# Antibody Fv variants against a Bacillaceae membrane protein

The target was a membrane protein from Bacillaceae, or possibly one domain of it. The site was largely helical and rich in charged side chains, many of them acidic.

Target sequence: MNYHEIKQTLEEKKHHLVDKLKDPNLLSEQKIEIQNAIDNYEYIIELTEMNHYKRGTLIEGASDNE

Starting Fv: VH: QVELVQSGAEVKKPGESLKISCKGSGYPFTSDDIGWVRQAPGKGLEWMGEILPYSGRTEYSPSFQGQVTISADKSISTAYLQWSSLKASDTAMYYCARIYKGLRALDYWGQGTLVTVSS VL: DIALTQPASVSGSPGQSITISCTGTSSDVDLLKRLSWYQQHPGKAPKLMIYEASKRLSGVSNRFSGSKSGNTASLTISGLQAEDEADYYCSSKLRGSYIWVFGGGTKLTVL

Computed backbone of the complex, before any changes:
């Protein structure tokens, strides 16, 4: 799979979880679990973007090699 | 060159529908999300929502959920912002902007579409 | 509860340096890492100047610099010129969402 297909799949999974957070009937514990899952997808998406754009986003102040 | 070109200014009456456009060129249009930003006269910038043209997936700011519709036609590299029934409080400048993940920023902006809603 | 707070206005004389602050009120410690600065002249679209807190977009004068410390990002303009008179906005994406937040904007006046 190319970058765009991988990123799109991950974003669809994240988007689904963000939609779940809109449910007003969620318990606090359920919100935390869903948020943790969102955070995990966001981390993977960031790594995928960093690799594709050749960003050193975790190293502040370094030259940008994009 | 990346460019976002918006449709022209609109003068409308309350209750009328409106669809404004944002056409992207100079980059693979489906690669990056398009966001919409409102600026009421004399006021600051306000996030409305975004669309990823590849899938048509949208996300709205809570303040605008149910108030507008964001859409795209990837075959013509165009995103849209639409009202089914305009209110006087919709009078504002509306910008589209590209959300570029290489910079994690709104790197290119359309020129703006002024929407005036009055009796 | 999540906001980017900017002073409403700042002023300076030609040739001086000024700093515009953008303070986050969120517990999202990474908010400022994704922070961008935009310049908007009257009647014009915003223009991206700084991204990722401190990186200057190609073509932007080196008189513009960005930094962050603690929960505050700063845009510094050195050698102030009349053309720098504009509104300046900070912005970032909220973690775990698709929501962008803008600061309230700062009007820079060059006296």
């Amino acid at each position: 799979m190319n970058y765009h297909e991988i990123k799109q799949t991950l974003e669809e999974k994240k988007h689904h979880l963000v939609d779940k957070l809109k449910d007003p009937n969620l318990l606090s514990e359920q919100k935390i679990e869903i948020q943790n899952a969102i955070d995990n997808y966001e981390y993977i998406i960031e790594l995928t973007e960093m690799n594709h754009y050749k960003r050193g986003t975790l190293i502040e102040g370094a030259s940008d090699n994009e | 060159q990346v460019e976002l070109v918006q449709s022209g200014a609109e003068v409308k009456k309350p209750g009328e529908s409106l669809k404004i456009s944002c056409k992207g060129s100079g980059y693979p249009f489906t690669s990056d999300d398009i966001g919409w930003v409102r600026q009421a006269p004399g006021k600051g910038l306000e996030w409305m929502g975004e669309i990823l043209p590849y899938s048509g997936r949208t996300e709205y700011s809570p303040s605008f959920q149910g108030q507008v519709t964001i859409s795209a036609d990837k075959s013509i590299s165009t995103a849209y912002l639409q009202w089914s029934s305009l209110k006087a409080s919709d009078t504002a400048m509306y910008y589209c902007a590209r959300i570029y993940k290489g910079l994690r920023a709104l790197d290119y902006w359309g020129q703006g579409t002024l929407v005036t809603v009055s009796s | 509860d999540i906001a980017l707070t900017q002073p409403a206005s700042v002023s300076g004389s030609p040739g001086q340096s000024i700093t515009i602050s953008c303070t986050g009120t969120s517990s999202d410690v990474d908010l400022l890492k994704r922070l961008s600065w935009y310049q908007q002249h009257p009647g014009k679209a915003p223009k991206l100047m700084i991204y990722e807190a401190s990186k200057r977009l190609s073509g932007v004068s080196n008189r513009f610099s960005g930094s962050k410390s603690g929960n505050t990002a700063s845009l510094t303009i050195s050698g102030l010129q009349a053309e720098d008179e504009a509104d300046y906005y900070c912005s970032s994406k909220l973690r775990g969402s698709y929501i962008w937040v803008f600061g309230g904007g700062t009007k820079l006046t060059v006296l």

All structures and effects on binding were computed rather than measured. Numbering is sequential along each chain; antibody residues are marked VH or VL, and unmarked residues belong to the target. Each round started from the best design so far, the parent sequence.

## Round 1: VH R57Y/E59K

VH R57Y/E59K was predicted to bind more weakly than the parent sequence. In CDR-H2, both original residues had hydrogen-bonded to His15, and VH Arg57 also lay against Glu12. The variant could not be placed reliably, and neither change could be blamed individually.

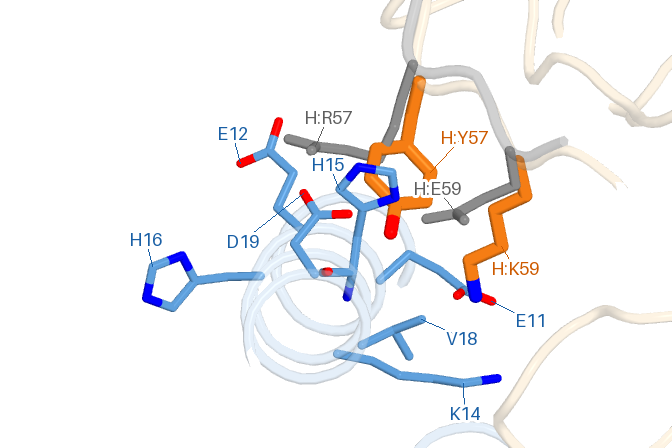
VH R57Y/E59K overlaid on the earlier pose near Glu12 and His15, with old side chains gray, new ones orange and target residues blue. In every panel, a dashed line is a polar contact in that particular model; only those that persist from model to model count as bonds in the text.

## Round 2: VH Y100R

The modelled interaction of VH Y100R gained strength, and the change was kept. In CDR-H3, the tyrosine had rested against Tyr53. Arginine preserved that contact and added a salt bridge to Glu49, plausibly suiting a patch both aromatic and acidic. The pose also shifted, and VH Lys101 acquired a bridge to Glu11, so the gain may have had several sources.

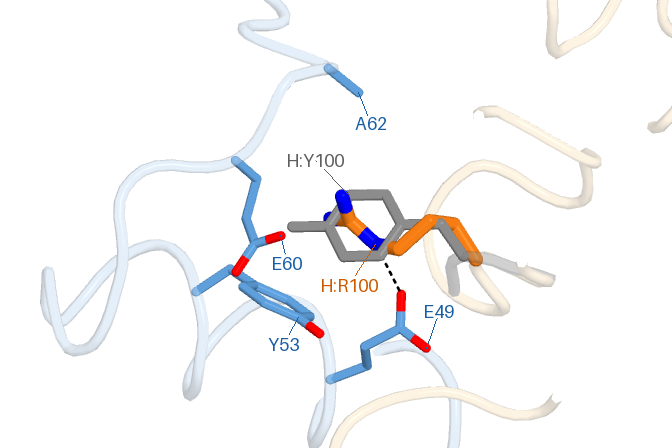
VH Y100R near Glu49 and Tyr53, with the old binder overlaid on the new pose.

## Round 3: VL R95H

With VL R95H, predicted binding came out far weaker than for the parent sequence. This CDR-L3 arginine had lain against Gln35 and paired with Asp39, whereas the variant had no dependable pose. Histidine is shorter and mostly neutral, perhaps a poor match for this acidic stretch.

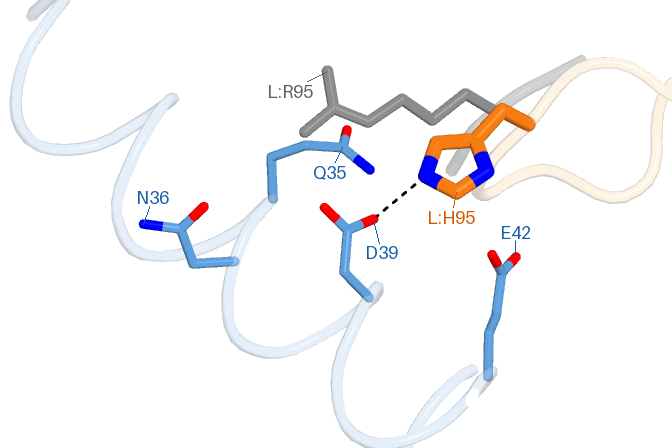
VL R95H near Gln35 and Asp39.

## Round 4: VL G96K

The computed effect of VL G96K was a large reduction in binding. The glycine had only grazed Val18, Gln35, Ile38 and Glu42. There may have been no room for a long side chain, though the variant's placement was too uncertain to tell.

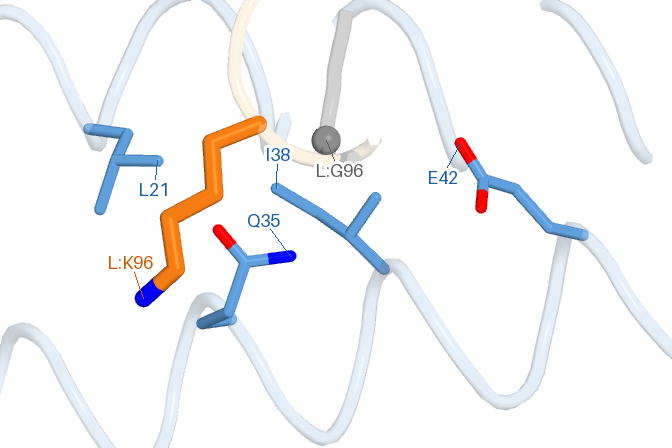
VL G96K overlaid on the earlier pose near Gln35, Ile38 and Glu42.

## Round 5: VH L103H/D107I

For VH L103H/D107I, expected binding was on par with the parent sequence, which was retained. Neither CDR-H3 position contacted the target consistently, before or after. The pose moved and VH Arg100 lost its bridge to Glu49, suggesting that this bridge alone was not decisive.

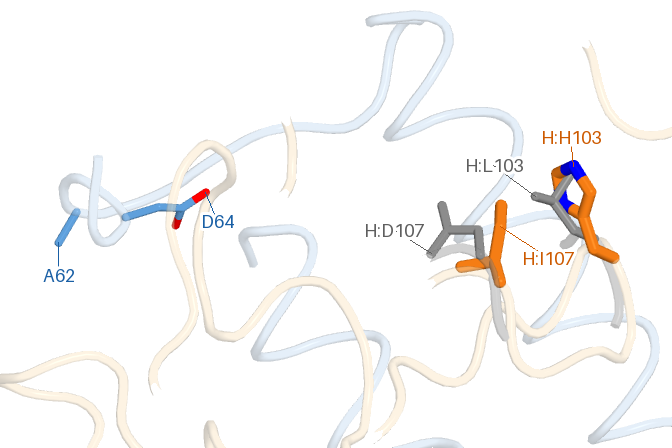
VH L103H/D107I with Ala62 and Asp64.

## Round 6: VH P28T

Against the parent sequence, VH P28T was predicted to bind more strongly, and it was carried forward. The CDR-H1 proline had made no lasting contact, and threonine merely brushed His4. So light a touch hardly explained the gain; releasing proline's backbone constraint may have helped.

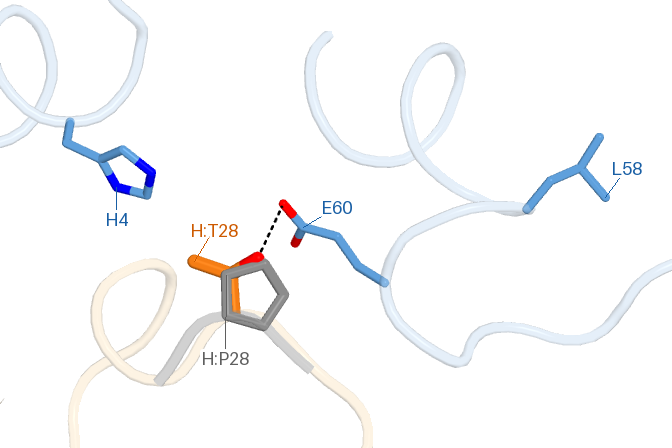
VH P28T near His4.

## Round 7: VH G102Y

The modelled interaction of VH G102Y strengthened, making this the new parent sequence. Glycine had offered only a backbone hydrogen bond to Glu49. Tyrosine kept it and packed against Glu46, Glu49, Met50 and Lys54, probably covering previously unused helical surface. CDR-H1 contacts rearranged too: VH Ser31 bonded to His4, and VH Asp32 replaced VH Asp33 in a salt bridge with Lys7.

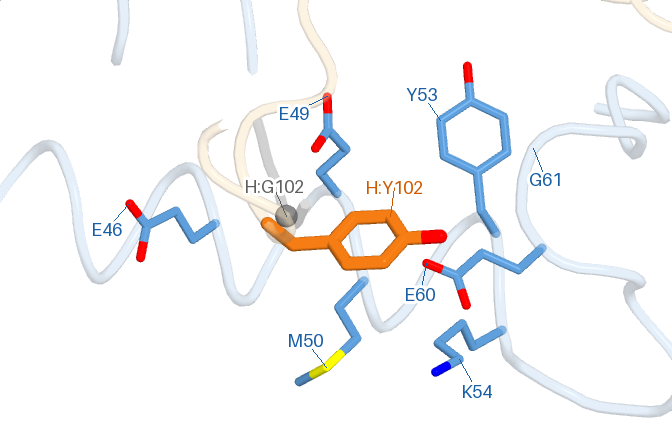
VH G102Y among Glu46, Glu49, Met50 and Lys54.

## Round 8: VH Y108R

With VH Y108R, computed binding came out about equal, and the change was not kept. The tyrosine, at the end of CDR-H3, had only skimmed Glu60 and Ala62, and arginine found no steady partner. The bridge from VH Arg100 to Glu49 again vanished without evident cost.

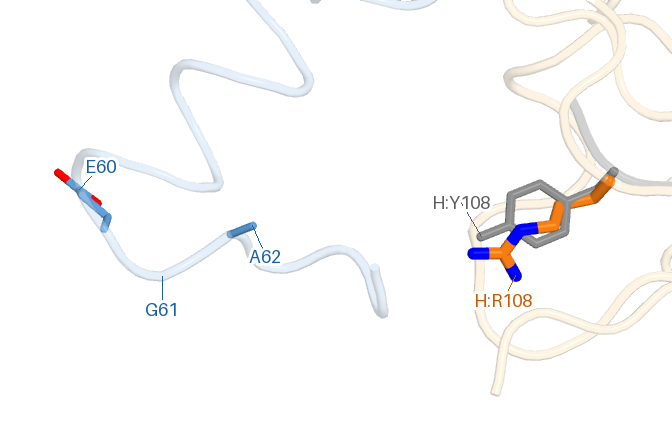
VH Y108R near Glu60 and Ala62.

## Round 9: VH R57S/VL R95K

The predicted effect of VH R57S/VL R95K was an improvement, and both changes were adopted. VH Ser57 stayed against His15 but lacked the arginine's bridge to Asp19. VL Lys95 remained positive but gave up Gln35, Asn36 and Asp39, only just reaching Glu42.

Meanwhile the pose shifted: VH Thr28 hydrogen-bonded to His4, VH Thr30 did so to Gln8, and VH Ser31 settled against Lys7. These CDR-H1 gains may have outweighed the local losses, but neither change could be credited alone.

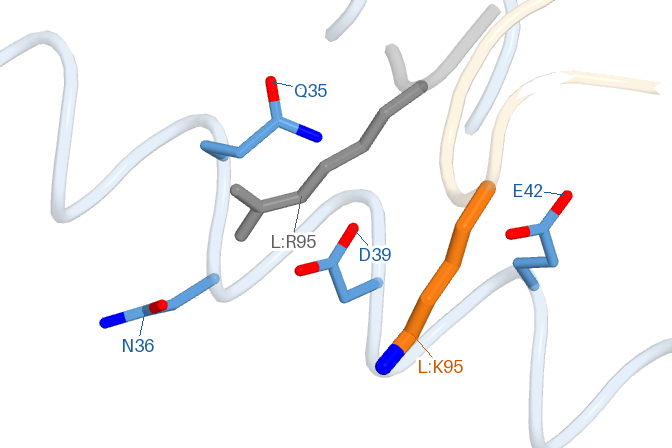
VL R95K with Gln35, Asn36, Asp39 and Glu42.

## Round 10: VH K101H

For VH K101H, expected binding was far weaker than that of the parent sequence. Lysine had formed a salt bridge with Glu11 while lying along Ile45 and Glu49. Histidine retained the Ile45 contact and a backbone bond to Glu49, but presumably lacked the reach and charge for Glu11.

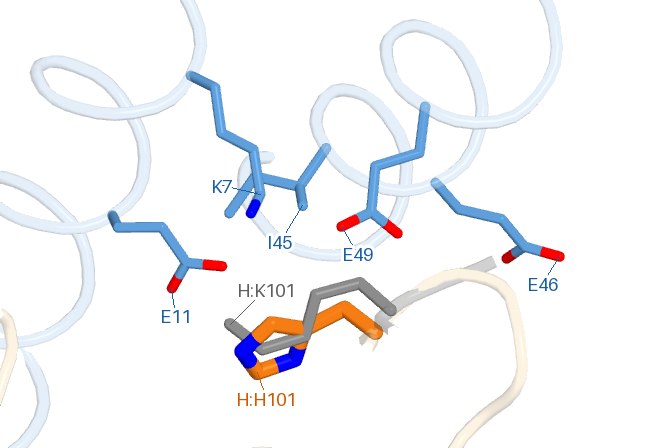
VH K101H with Glu11, Ile45 and Glu49.

## Round 11: VH R100A

VH R100A was predicted to bind much more weakly than the parent sequence. Alanine scarcely reached Glu49, losing both the salt bridge and the Tyr53 packing. The pose shifted, and VH Ser31 lost its packing against His4, Lys7 and Gln8. Since the bridge had seemed dispensable earlier, arginine's bulk probably mattered too.

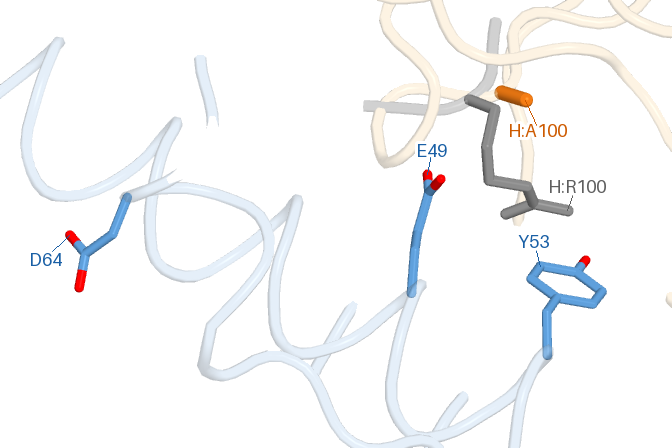
VH R100A near Glu49 and Tyr53.

## Round 12: VL S97Y/Y98H

The modelled interaction of VL S97Y/Y98H lost a great deal of strength. VL Ser97 had made only glancing contacts, and its replacement held none steadily. VL Tyr98 had covered Lys14, His15 and Val18 and bonded to the His15 backbone; histidine exchanged His15 for Ile38. VL Gly96 also lost its backbone bonds to Gln35 and Glu42. Either change could have unsettled the loop.

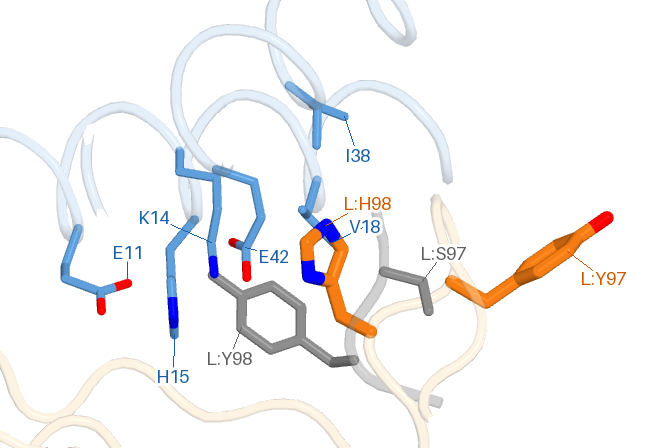
VL S97Y/Y98H near Lys14, His15, Val18 and Ile38.

## Round 13: VH K101Y

With VH K101Y, predicted binding came out far weaker than for the parent sequence, and no trustworthy pose emerged. Like histidine, tyrosine put a ring where a flexible cation had reached Glu11, supporting the inference that this position needed length and positive charge.

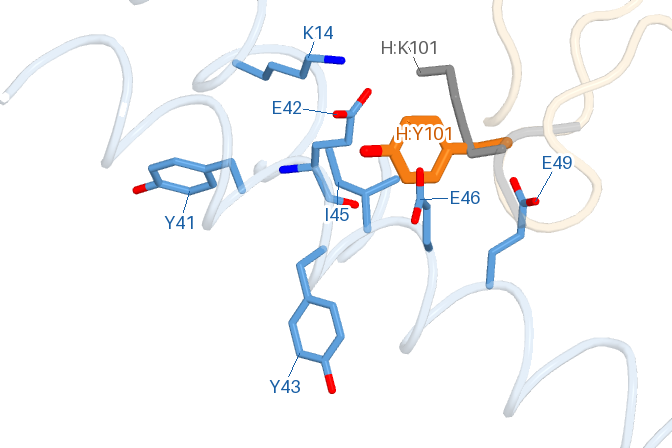
VH K101Y overlaid on the earlier pose near Ile45 and Glu49.

## Round 14: VH S31H

The computed effect of VH S31H was a steep drop in binding. Serine had nestled among His4, Lys7 and Gln8, hydrogen-bonding to the first two. Histidine touched only His4, and in the shifted pose VH Thr28 lost its hold on that residue. The ring was probably too large for such a close approach.

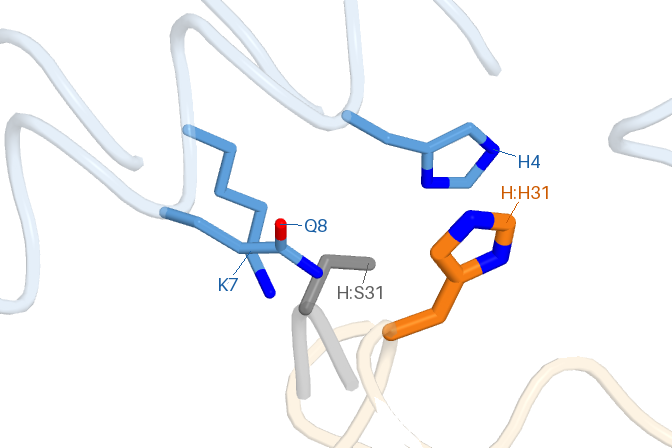
VH S31H with His4, Lys7 and Gln8.

## Round 15: VH G26F

For VH G26F, expected binding roughly matched the parent sequence, which stayed in place. The glycine's backbone bond to Asn65, in a target loop, disappeared, and phenylalanine made no stable contact. That bond apparently contributed little.

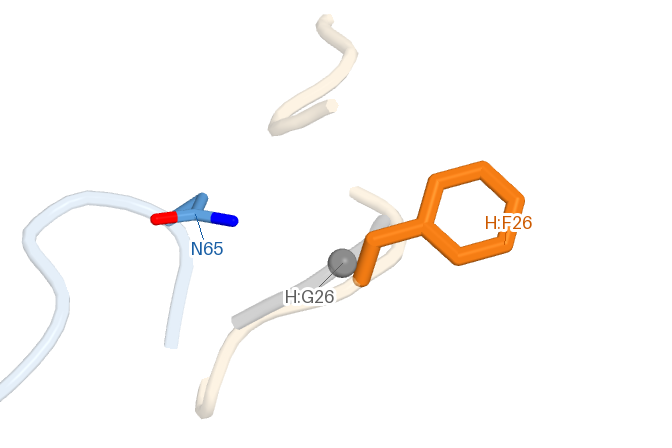
VH G26F near Asn65.

## Round 16: VH E59R

Relative to the parent sequence, VH E59R was predicted to bind far more weakly. Glutamate had touched Val18 and paired with Lys22, despite nearby Asp19. Arginine kept Val18 but lost the salt bridge, and the pose moved, plausibly through repulsion from Lys22.

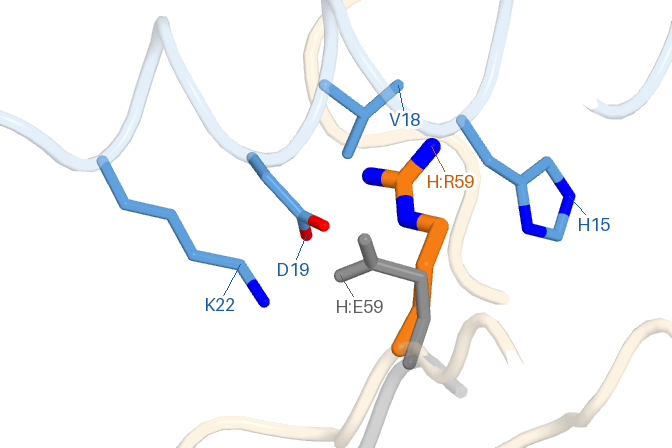
VH E59R with Val18, Asp19 and Lys22.

## Round 17: VH E59K

The modelled interaction of VH E59K weakened sharply against the parent sequence. Its pose was too uncertain to read, but lysine, like arginine, reversed the charge that had paired with Lys22. This change may also have contributed to the loss in round 1.

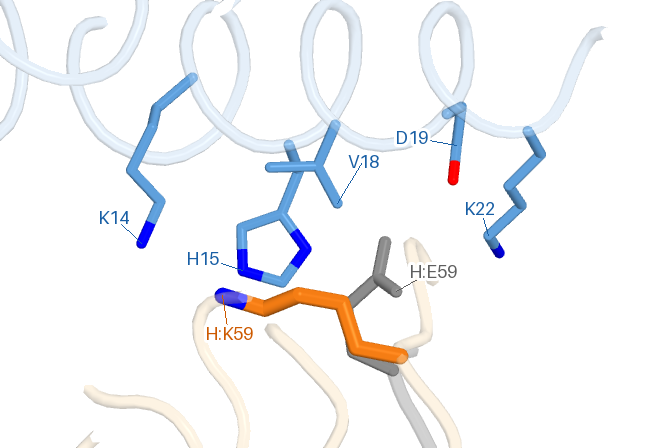
VH E59K near Val18, Asp19 and Lys22.

## The resulting Fv and the target's preferences

The best design carried VH P28T/R57S/Y100R/G102Y and VL R95K. It was predicted to bind far better than the starting Fv, with a confidently modelled interface.

Final Fv: VH: QVELVQSGAEVKKPGESLKISCKGSGYTFTSDDIGWVRQAPGKGLEWMGEILPYSGSTEYSPSFQGQVTISADKSISTAYLQWSSLKASDTAMYYCARIRKYLRALDYWGQGTLVTVSS VL: DIALTQPASVSGSPGQSITISCTGTSSDVDLLKRLSWYQQHPGKAPKLMIYEASKRLSGVSNRFSGSKSGNTASLTISGLQAEDEADYYCSSKLKGSYIWVFGGGTKLTVL

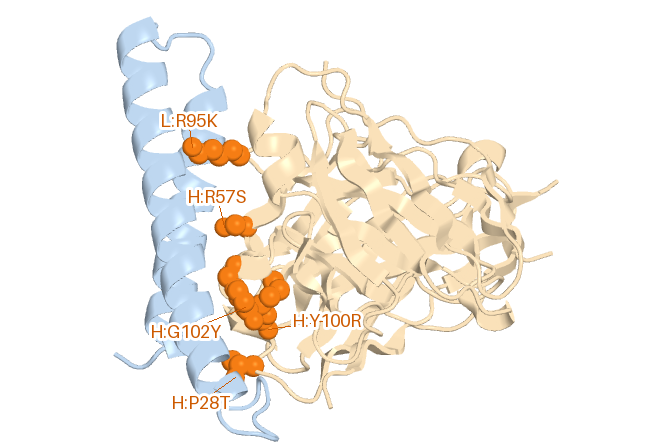
The final complex, with the target pale blue, the Fv pale orange and side chains differing from the start as orange spheres.

In CDR-H3, the predictions favored long cations beside an aromatic ring: VH Arg100 against Glu49 and Tyr53, VH Lys101 reaching Glu11, and VH Tyr102 covering the surface around Met50. In CDR-H1 they favored small polar residues, VH Thr28 at His4 and VH Ser31 among His4, Lys7 and Gln8. Acidic VH Glu59 suited Lys22. In CDR-L3, the favored designs kept VL Gly96 small, VL position 95 positive and VL Tyr98 over Lys14, His15 and Val18, although that tyrosine was never changed alone.

The predictions argued against bulk at VH 31 or VL 96, rings at VH 101, histidine at VL 95, truncation at VH 100 and positive charge at VH 59. Changes at the peripheral VH positions 26, 103, 107 and 108 made little difference. Even on this acid-rich surface, the favored charge depended on each side chain's immediate neighbors.